Mutations in a nanobody designed against an arthropod PH domain-containing protein

Target sequence: MAIEAMEGPLCKWTNVMKGWQYRWFVLDDNAGLLSYYTSKEKMIKGDRRGCVRLKGAVIGIDDEDDSTFTITVDGKMFHFQVECQLSLNS

Starting nanobody (both chains numbered sequentially): QVQLQESGGGLVQAGGSLRLSCTVSGRTRRASPMGWFRQAAGKGREFVAAMFGGGVWTYHTDSVKGRFTISKDSAKNTMYLQMNSLKPEDTAVYYCAHRPLPLLYTSEERYDNWGQGTQVTVSS

Backbone model:
């Protein structure tokens, strides 16, 4: 039986075309790894979308937007948002 | 600066319930975790539960899962720990804690701000 690491939903910026995308994240503090999946169901199946290495990472916060943060590591900046339920109805 | 104040502790019989409150003053961020720790007499401070993102991430240590529930009332800037089915081994001083940086962690050294603690005593 696998021991669940800390996990939960966050939104991750992908690109200008897709914008913020919902991902299920799993934090493994011992490995220093933040893995993400397109859904919790994909996490259960072991179908990982990607990961962010936390060792040596720099966390950025925004004084004007308390729901967003960044992780910068290996020359890449990843953007996250706690809430991204954007309902755009025209 | 973030300041935390616990309340709601007390003496309760085994099997009973208590709800602890942690009132937060100062600026906090939705991306900043809040949690509960406890310290029994003669022991180290141990993780109980934490939440991140207003409750979108929650985690409870195994010994309290199904019995304790962490929650938040954003309008009152207050975090709660609902403790049901209390056992004598739950007797401890309970602390609320705040981590200014994102991501939910269980290690006490990751949390910077602490309340004064509130005593919970569960009699058998």
């Amino acid at each position: 039986m696998a021991i669940e690491a800390m996990e939960g939903p966050l939104c991750k910026w992908t690109n200008v075309m897709k914008g913020w995308q919902y991902r299920w994240f799993v934090l493994d503090d011992n490995a220093g790894l933040l893995s993400y999946y397109t859904s919790k169901e994909k996490m259960i199946k072991g179908d990982r979308r990607g990961c962010v290495r936390l060792k040596g990472a720099v966390i950025g916060i925004d004084d004007e937007d308390d729901s967003t943060f960044t992780i910068t590591v290996d020359g890449k900046m990843f953007h996250f948002q706690v809430e991204c339920q954007l309902s755009l109805n025209s | 600066q973030v300041q935390l104040q616990e309340s709601g502790g007390g003496l309760v019989q085994a099997g009973g319930s208590l709800r602890l409150s942690c009132t937060v003053s100062g600026r906090t961020r939705r991306a900043s975790p809040m949690g509960w720790f406890r310290q029994a007499a003669g022991k180290g401070r141990e993780f109980v539960a934490a939440m991140f993102g207003g409750g979108v991430w929650t985690y409870h240590t195994d010994s309290v899962k199904g019995r304790f529930t962490i929650s938040k009332d954003s309008a009152k800037n207050t975090m709660y720990l609902q403790m049901n089915s209390l056992k004598p081994e739950d007797t401890a001083v309970y602390y609320c804690a705040h981590r200014p940086l994102p991501l939910l962690y269980t290690s006490e050294e990751r949390y910077d701000n602490w309340g004064q603690g509130t005593q919970v005593t569960v009699s058998s």

All structures and outcomes here come from a predictive model, and real binding may differ.

Round 1. In the binder's CDR3, Leu103 to Thr with Leu104 to Lys made predicted binding far weaker. The leucines had rested against the target's Phe69 and Met6, respectively, and the variant found no reliable pose. Polar side chains probably suited these greasy partners poorly, though either mutation could have been responsible.

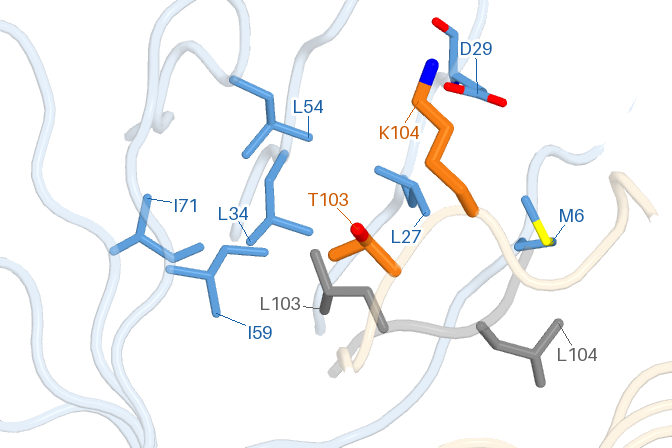
Leu103 to Thr and Leu104 to Lys, overlaid on the earlier pose near target Met6, Leu34 and Leu54 (old side chains gray, new orange, target blue). Each close-up shows one of several predicted models, with close polar atoms joined by dashes; the description keeps to bonds found in a majority of the models.

Round 2. With Leu103 to Trp alone, the modelled interface deteriorated sharply. The model could no longer place the binder with confidence. Tryptophan is also hydrophobic, so its bulk may have been the problem beside the target's Phe69.

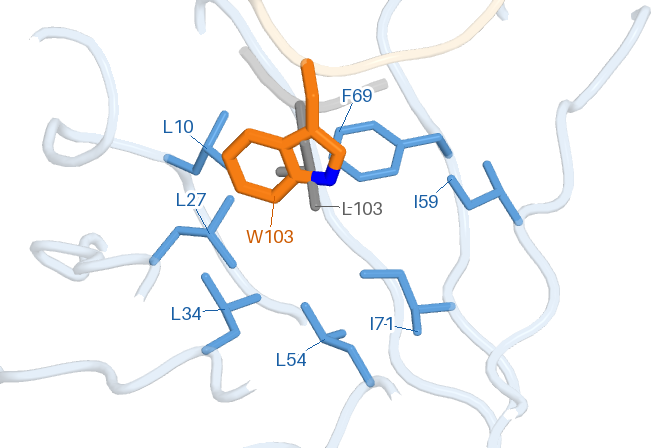
Leu103 to Trp, with target Leu27, Leu34, Phe69 and Ile71.

Round 3. Pro102 to Trp, in CDR3, was predicted to be very harmful. Proline had nestled against the target's Ile59, Ile61 and Phe69, whereas tryptophan gave no dependable pose. A small ring that restrains the backbone may have suited both this hydrophobic patch and the loop's shape.

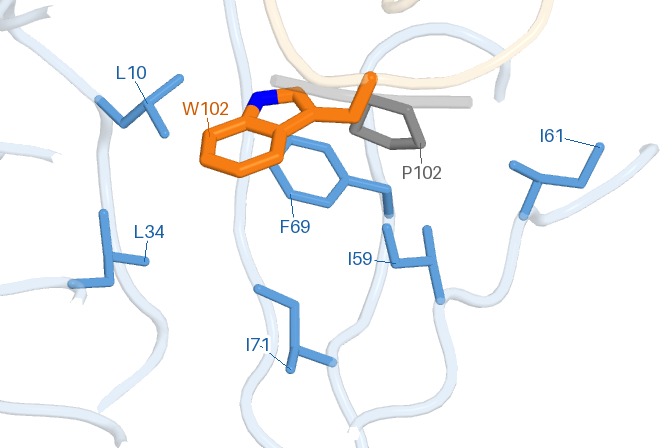
Pro102 to Trp, with target Ile59, Ile61 and Phe69.

Round 4. Arg30 to Glu in CDR1 and Gly53 to Pro in CDR2 left predicted affinity about the same. Glu30 gave up arginine's salt bridge to the target's Glu83 but kept the backbone hydrogen bond with Asp66. Binder Arg27 and Arg29 gained salt bridges to that aspartate, perhaps compensating. Pro53 made no lasting contact, and neighbouring CDR2 residues lost some of theirs. The template remained the starting design.

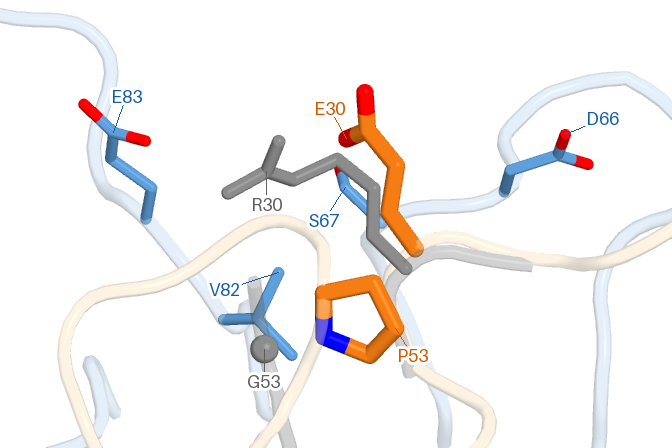
Arg30 to Glu and Gly53 to Pro, with target Asp66, Ser67, Val82 and Glu83.

Round 5. The modelled interface improved with Phe52 to Trp and Thr58 to Ile, both in CDR2, and this variant became the template. Trp52 lay against the same target residues as phenylalanine had: Leu10, Phe69 and Val82. Position 58 had no persistent contact either way, and binder Trp57 lost a hydrogen bond to the backbone of target Gly8. The larger ring may have covered the hydrophobic patch better, but the mutations were never tested separately.

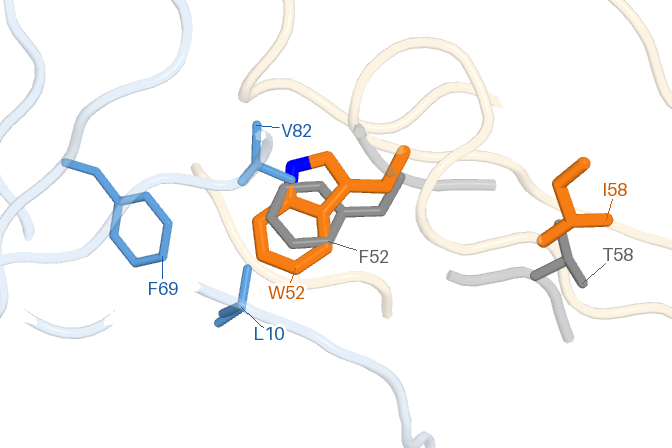
Phe52 to Trp and Thr58 to Ile, with target Leu10, Phe69 and Val82.

Round 6. Leu103 to Ser with Tyr105 to Leu, both in CDR3, greatly decreased predicted affinity. In the new template, Leu103 sat against the target's Leu34 and Leu54, and Tyr105 against Leu27 and Asp29. The variant had no convincing pose. Small, polar serine would be a poor substitute among leucines, although the loss of tyrosine may also have mattered.

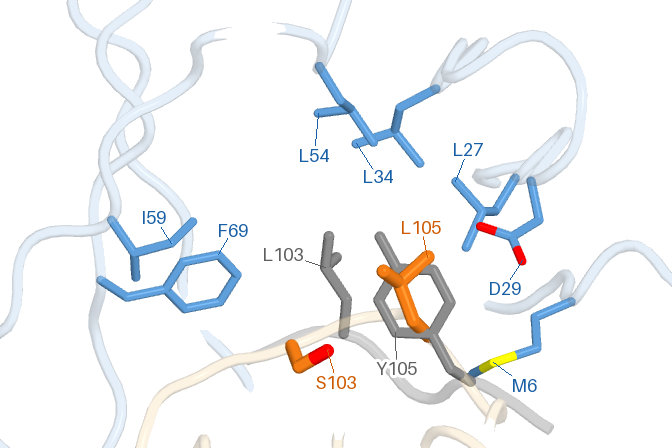
Leu103 to Ser and Tyr105 to Leu, with target Leu27, Asp29, Leu34 and Leu54.

Round 7. Trp57 to Leu in CDR2, together with Arg99 to Val in CDR3, made the modelled interaction much weaker. Trp57 had spread across the target's Met6, Glu7, Gly8, Leu10 and Phe25 and hydrogen-bonded to the Pro9 backbone, while Arg99 only grazed Ile59. No clear pose remained. Losing the broad indole ring was the likelier cause, though it was not isolated.

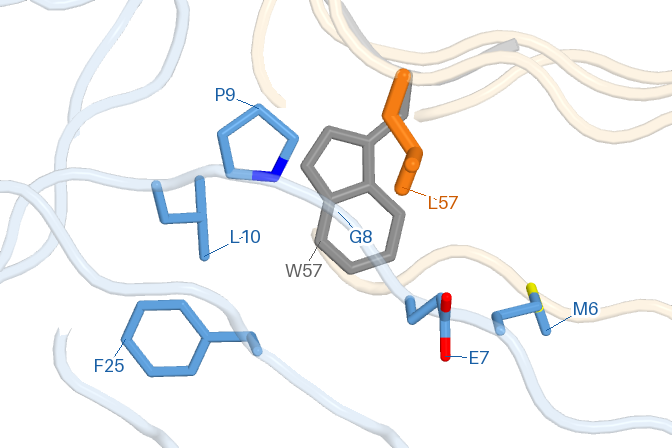
Trp57 to Leu, with target Met6 through Leu10 and Phe25.

Round 8. Predicted binding was far weaker after Pro102 to Met and Ser107 to Lys in CDR3. Ser107 had only brushed the target's Asp29, whereas Pro102 had sat on Ile59, Ile61 and Phe69. The binder's placement became uncertain. Flexible methionine may have failed to hold the loop as proline did, but the lysine could have contributed.

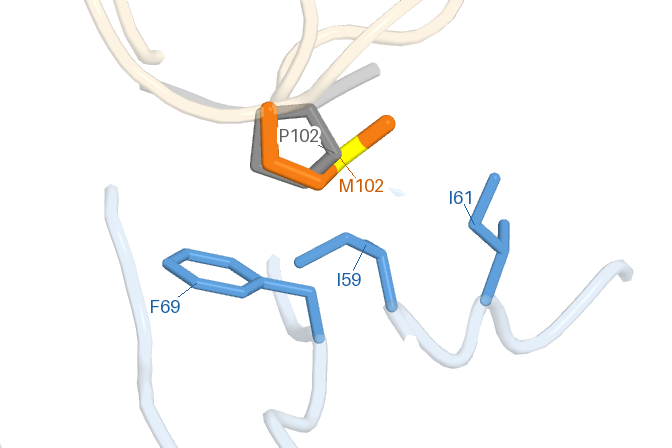
Pro102 to Met, with target Ile59, Ile61 and Phe69.

Round 9. Thr28 to Ser in CDR1 with Tyr105 to Leu was predicted to be harmful. Position 28 lost only a faint contact with the target's Asp66. Leu105 still touched target Asp29 but no longer reached Leu27, and binder Arg110 lost its salt bridge to Asp29. Leucine, with no polar group to offer the aspartate, may have been a poor neighbour for it.

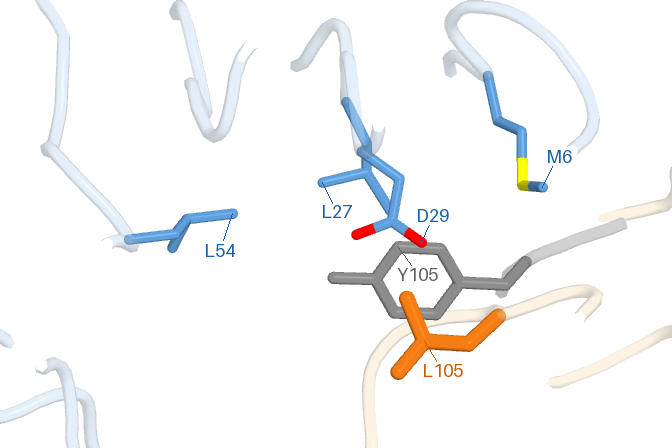
Tyr105 to Leu, with target Leu27 and Asp29.

Round 10. Leu101 to His, in CDR3, was predicted to be harmless. Leucine had scarcely reached the target's Ile59, and histidine made no consistent contact, so little seemed to be at stake. Binder Val56 picked up a contact with target Glu83, but the template was unchanged.

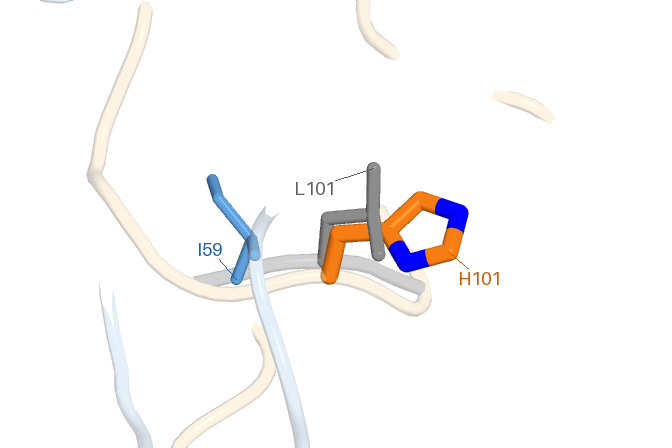
Leu101 to His, with target Ile59.

Round 11. Thr28 to Lys and Arg29 to Tyr, in CDR1, made little difference to the modelled interaction and were not kept. Lys28 found no steady partner. Tyr29 preserved arginine's packing against the target's Ile61 and Asp66 but lost its hydrogen bond to the Asp62 backbone. That bond appeared dispensable, at least in this combination.

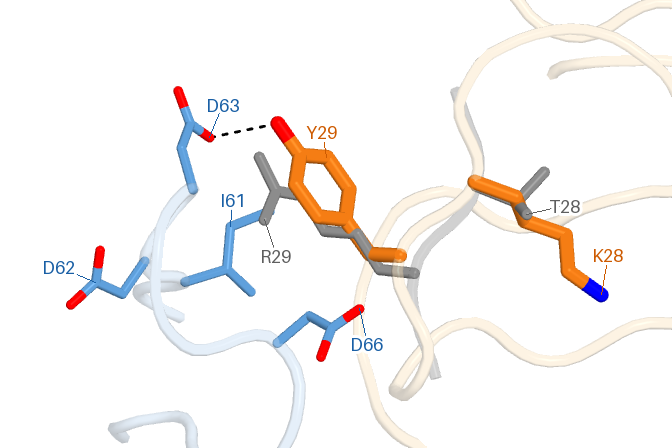
Thr28 to Lys and Arg29 to Tyr, with target Ile61, Asp62, Asp63 and Asp66.

Round 12. Pro102 to Phe caused a large decrease in predicted affinity. Proline's fit against the target's Ile59, Ile61 and Phe69 gave way to an unreliable pose. As with tryptophan and methionine, hydrophobicity was evidently not enough, which pointed to proline's compactness or rigidity.

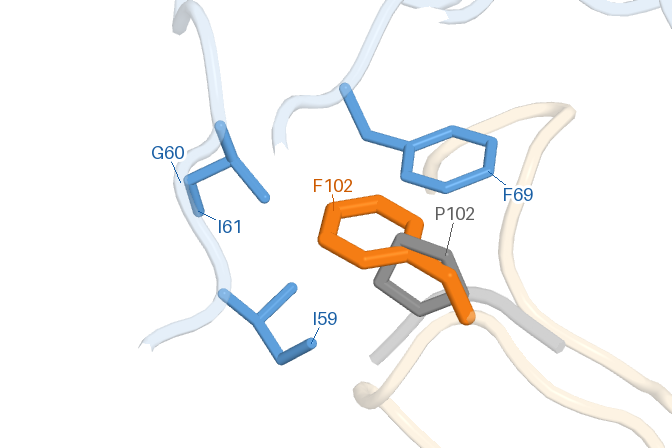
Pro102 to Phe, with target Ile59, Gly60, Ile61 and Phe69.

Round 13. Under Leu103 to Arg and Ser107 to Asp, the modelled interface deteriorated severely. No pose was well defined. Arginine would have brought a charge to the target's Leu34 and Leu54, where leucine had sat, and Asp107 might have repelled target Asp29. The two effects could not be separated.

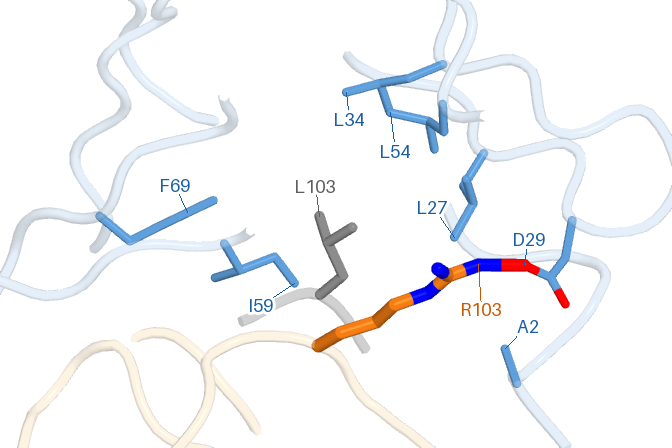
Leu103 to Arg, with target Asp29, Leu34, Leu54 and Phe69.

Round 14. Pro100 to Arg, in CDR3, increased predicted affinity and was carried forward in the template. Proline had made no stable contact, and arginine only skimmed the target's Ile61, so the contacts did not explain the gain. Attraction to the nearby acidic loop, or altered CDR3 flexibility, was possible.

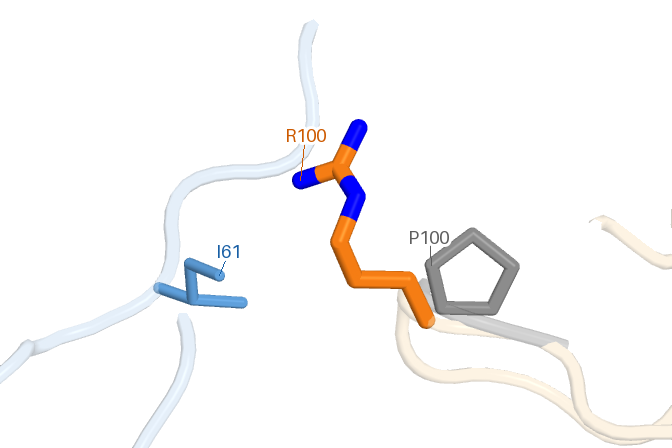
Pro100 to Arg, with target Ile61.

Round 15. The modelled interaction got weaker with Leu103 to Phe. Leucine had rested on the target's Leu54 in this template, while phenylalanine reached Leu27, Leu34, Phe69 and Ile71 instead. Wider contact did not mean a better fit. Together with the polar variants and tryptophan, this suggested a preference for a medium-sized aliphatic side chain.

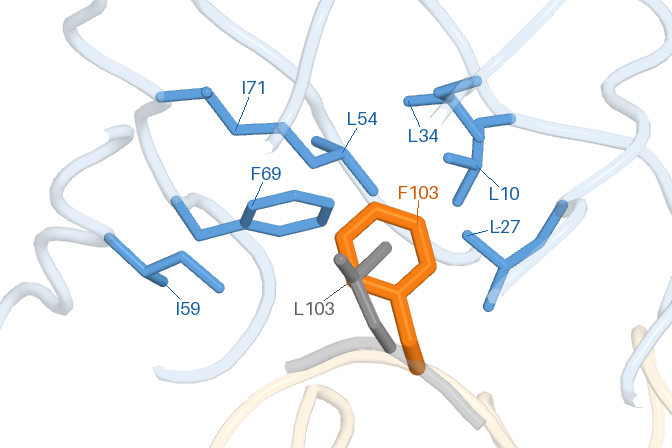
Leu103 to Phe, with target Leu27, Leu34, Leu54, Phe69 and Ile71.

Round 16. Val56 to Ala in CDR2 with Tyr105 to Arg made predicted binding stronger, and both entered the template. Ala56 kept valine's contact with the target's Pro9. Arg105 traded tyrosine's packing on target Leu27 and Asp29 for a salt bridge to Asp29, which binder Arg110 relinquished. Binder Ala31 gained contact with target Val82, while Thr106 left target Met6 and Arg30 lost its bridge to target Glu83. The new charge pairing was a plausible source of the gain, but alanine may have shared in it.

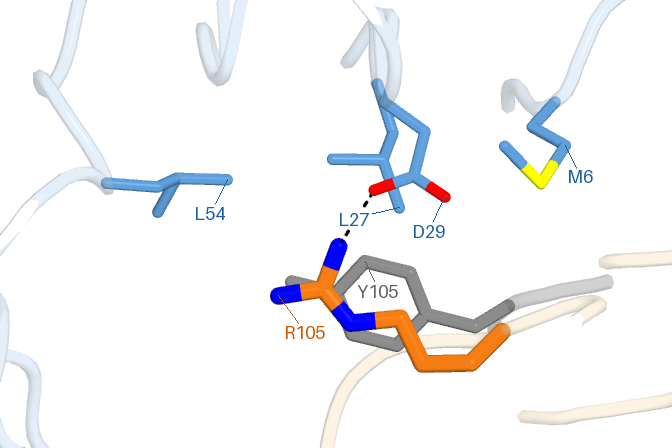
Tyr105 to Arg, with target Leu27 and Asp29.

Round 17. Leu101 to Ile left the modelled interface essentially unchanged and was not adopted. Isoleucine settled against the target's Ile59, where leucine had made only glancing contact with Ile59 and Ile61. As with histidine, this peripheral position seemed tolerant.

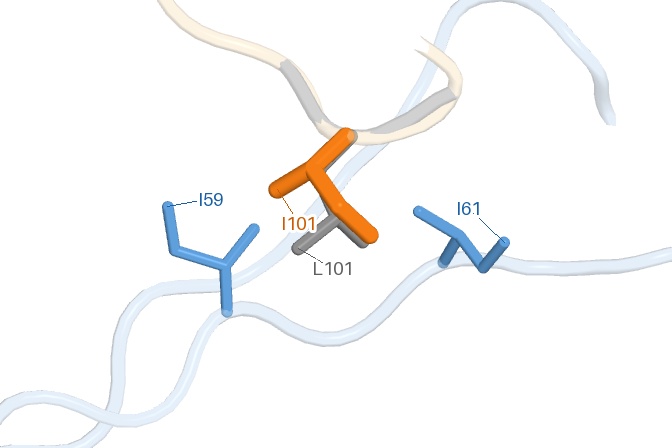
Leu101 to Ile, with target Ile59 and Ile61.

Round 18. Arg30 to Lys with Gly53 to Lys was predicted to be strongly harmful. Lys53 packed against the target's Leu10 and Val82 and hydrogen-bonded to the backbones of Pro9 and Val82, where glycine had hardly made contact. Lys30 still hydrogen-bonded to target Asp66 but lost arginine's packing and salt bridge there, and binder residues 30 and 31 both lost their backbone-to-backbone bonds with it. Since round 4 had tolerated mutations at both positions while keeping those bonds, the long Lys53 may have pushed CDR1 out of place.

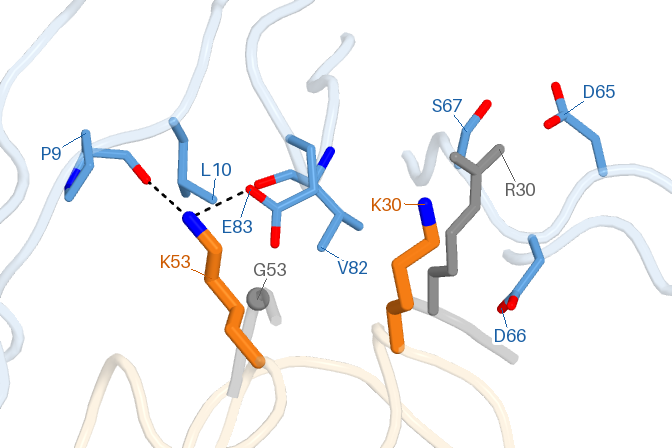
Arg30 to Lys and Gly53 to Lys, with target Pro9, Leu10, Asp66 and Val82.

The best design was the round 16 template, carrying Phe52 to Trp, Val56 to Ala, Thr58 to Ile, Pro100 to Arg and Tyr105 to Arg. Its interface was modelled with confidence, and its predicted binding was far stronger than at the start.

Final sequence: QVQLQESGGGLVQAGGSLRLSCTVSGRTRRASPMGWFRQAAGKGREFVAAMWGGGAWIYHTDSVKGRFTISKDSAKNTMYLQMNSLKPEDTAVYYCAHRRLPLLRTSEERYDNWGQGTQVTVSS

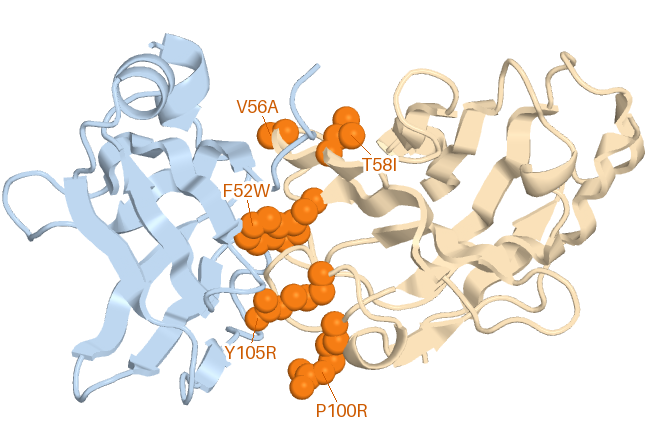
The final complex, with the target pale blue, the binder pale orange and side chains that differ from the start as orange spheres.

The predictions favor a binder that covers this target's hydrophobic surface with closely fitted side chains. In CDR2, that means large aromatics: Trp52 on target Leu10, Phe69 and Val82, and Trp57 across target Met6 to Leu10 and Phe25. In CDR3, it means compact Pro102 on target Ile59, Ile61 and Phe69, aliphatic Leu103 by target Leu54 and Ile59, and probably Leu104 on target Met6. At the acidic edges, they favor Arg105 facing target Asp29 and the backbone of binder residues 30 and 31 paired with target Asp66. Arginine at binder position 100 is also favored, while 101 is permissive. They argue against larger residues at 102, polar or aromatic ones at 103 and, less certainly because these came in pairs, leucine at 57 or 105 and lysine at 53.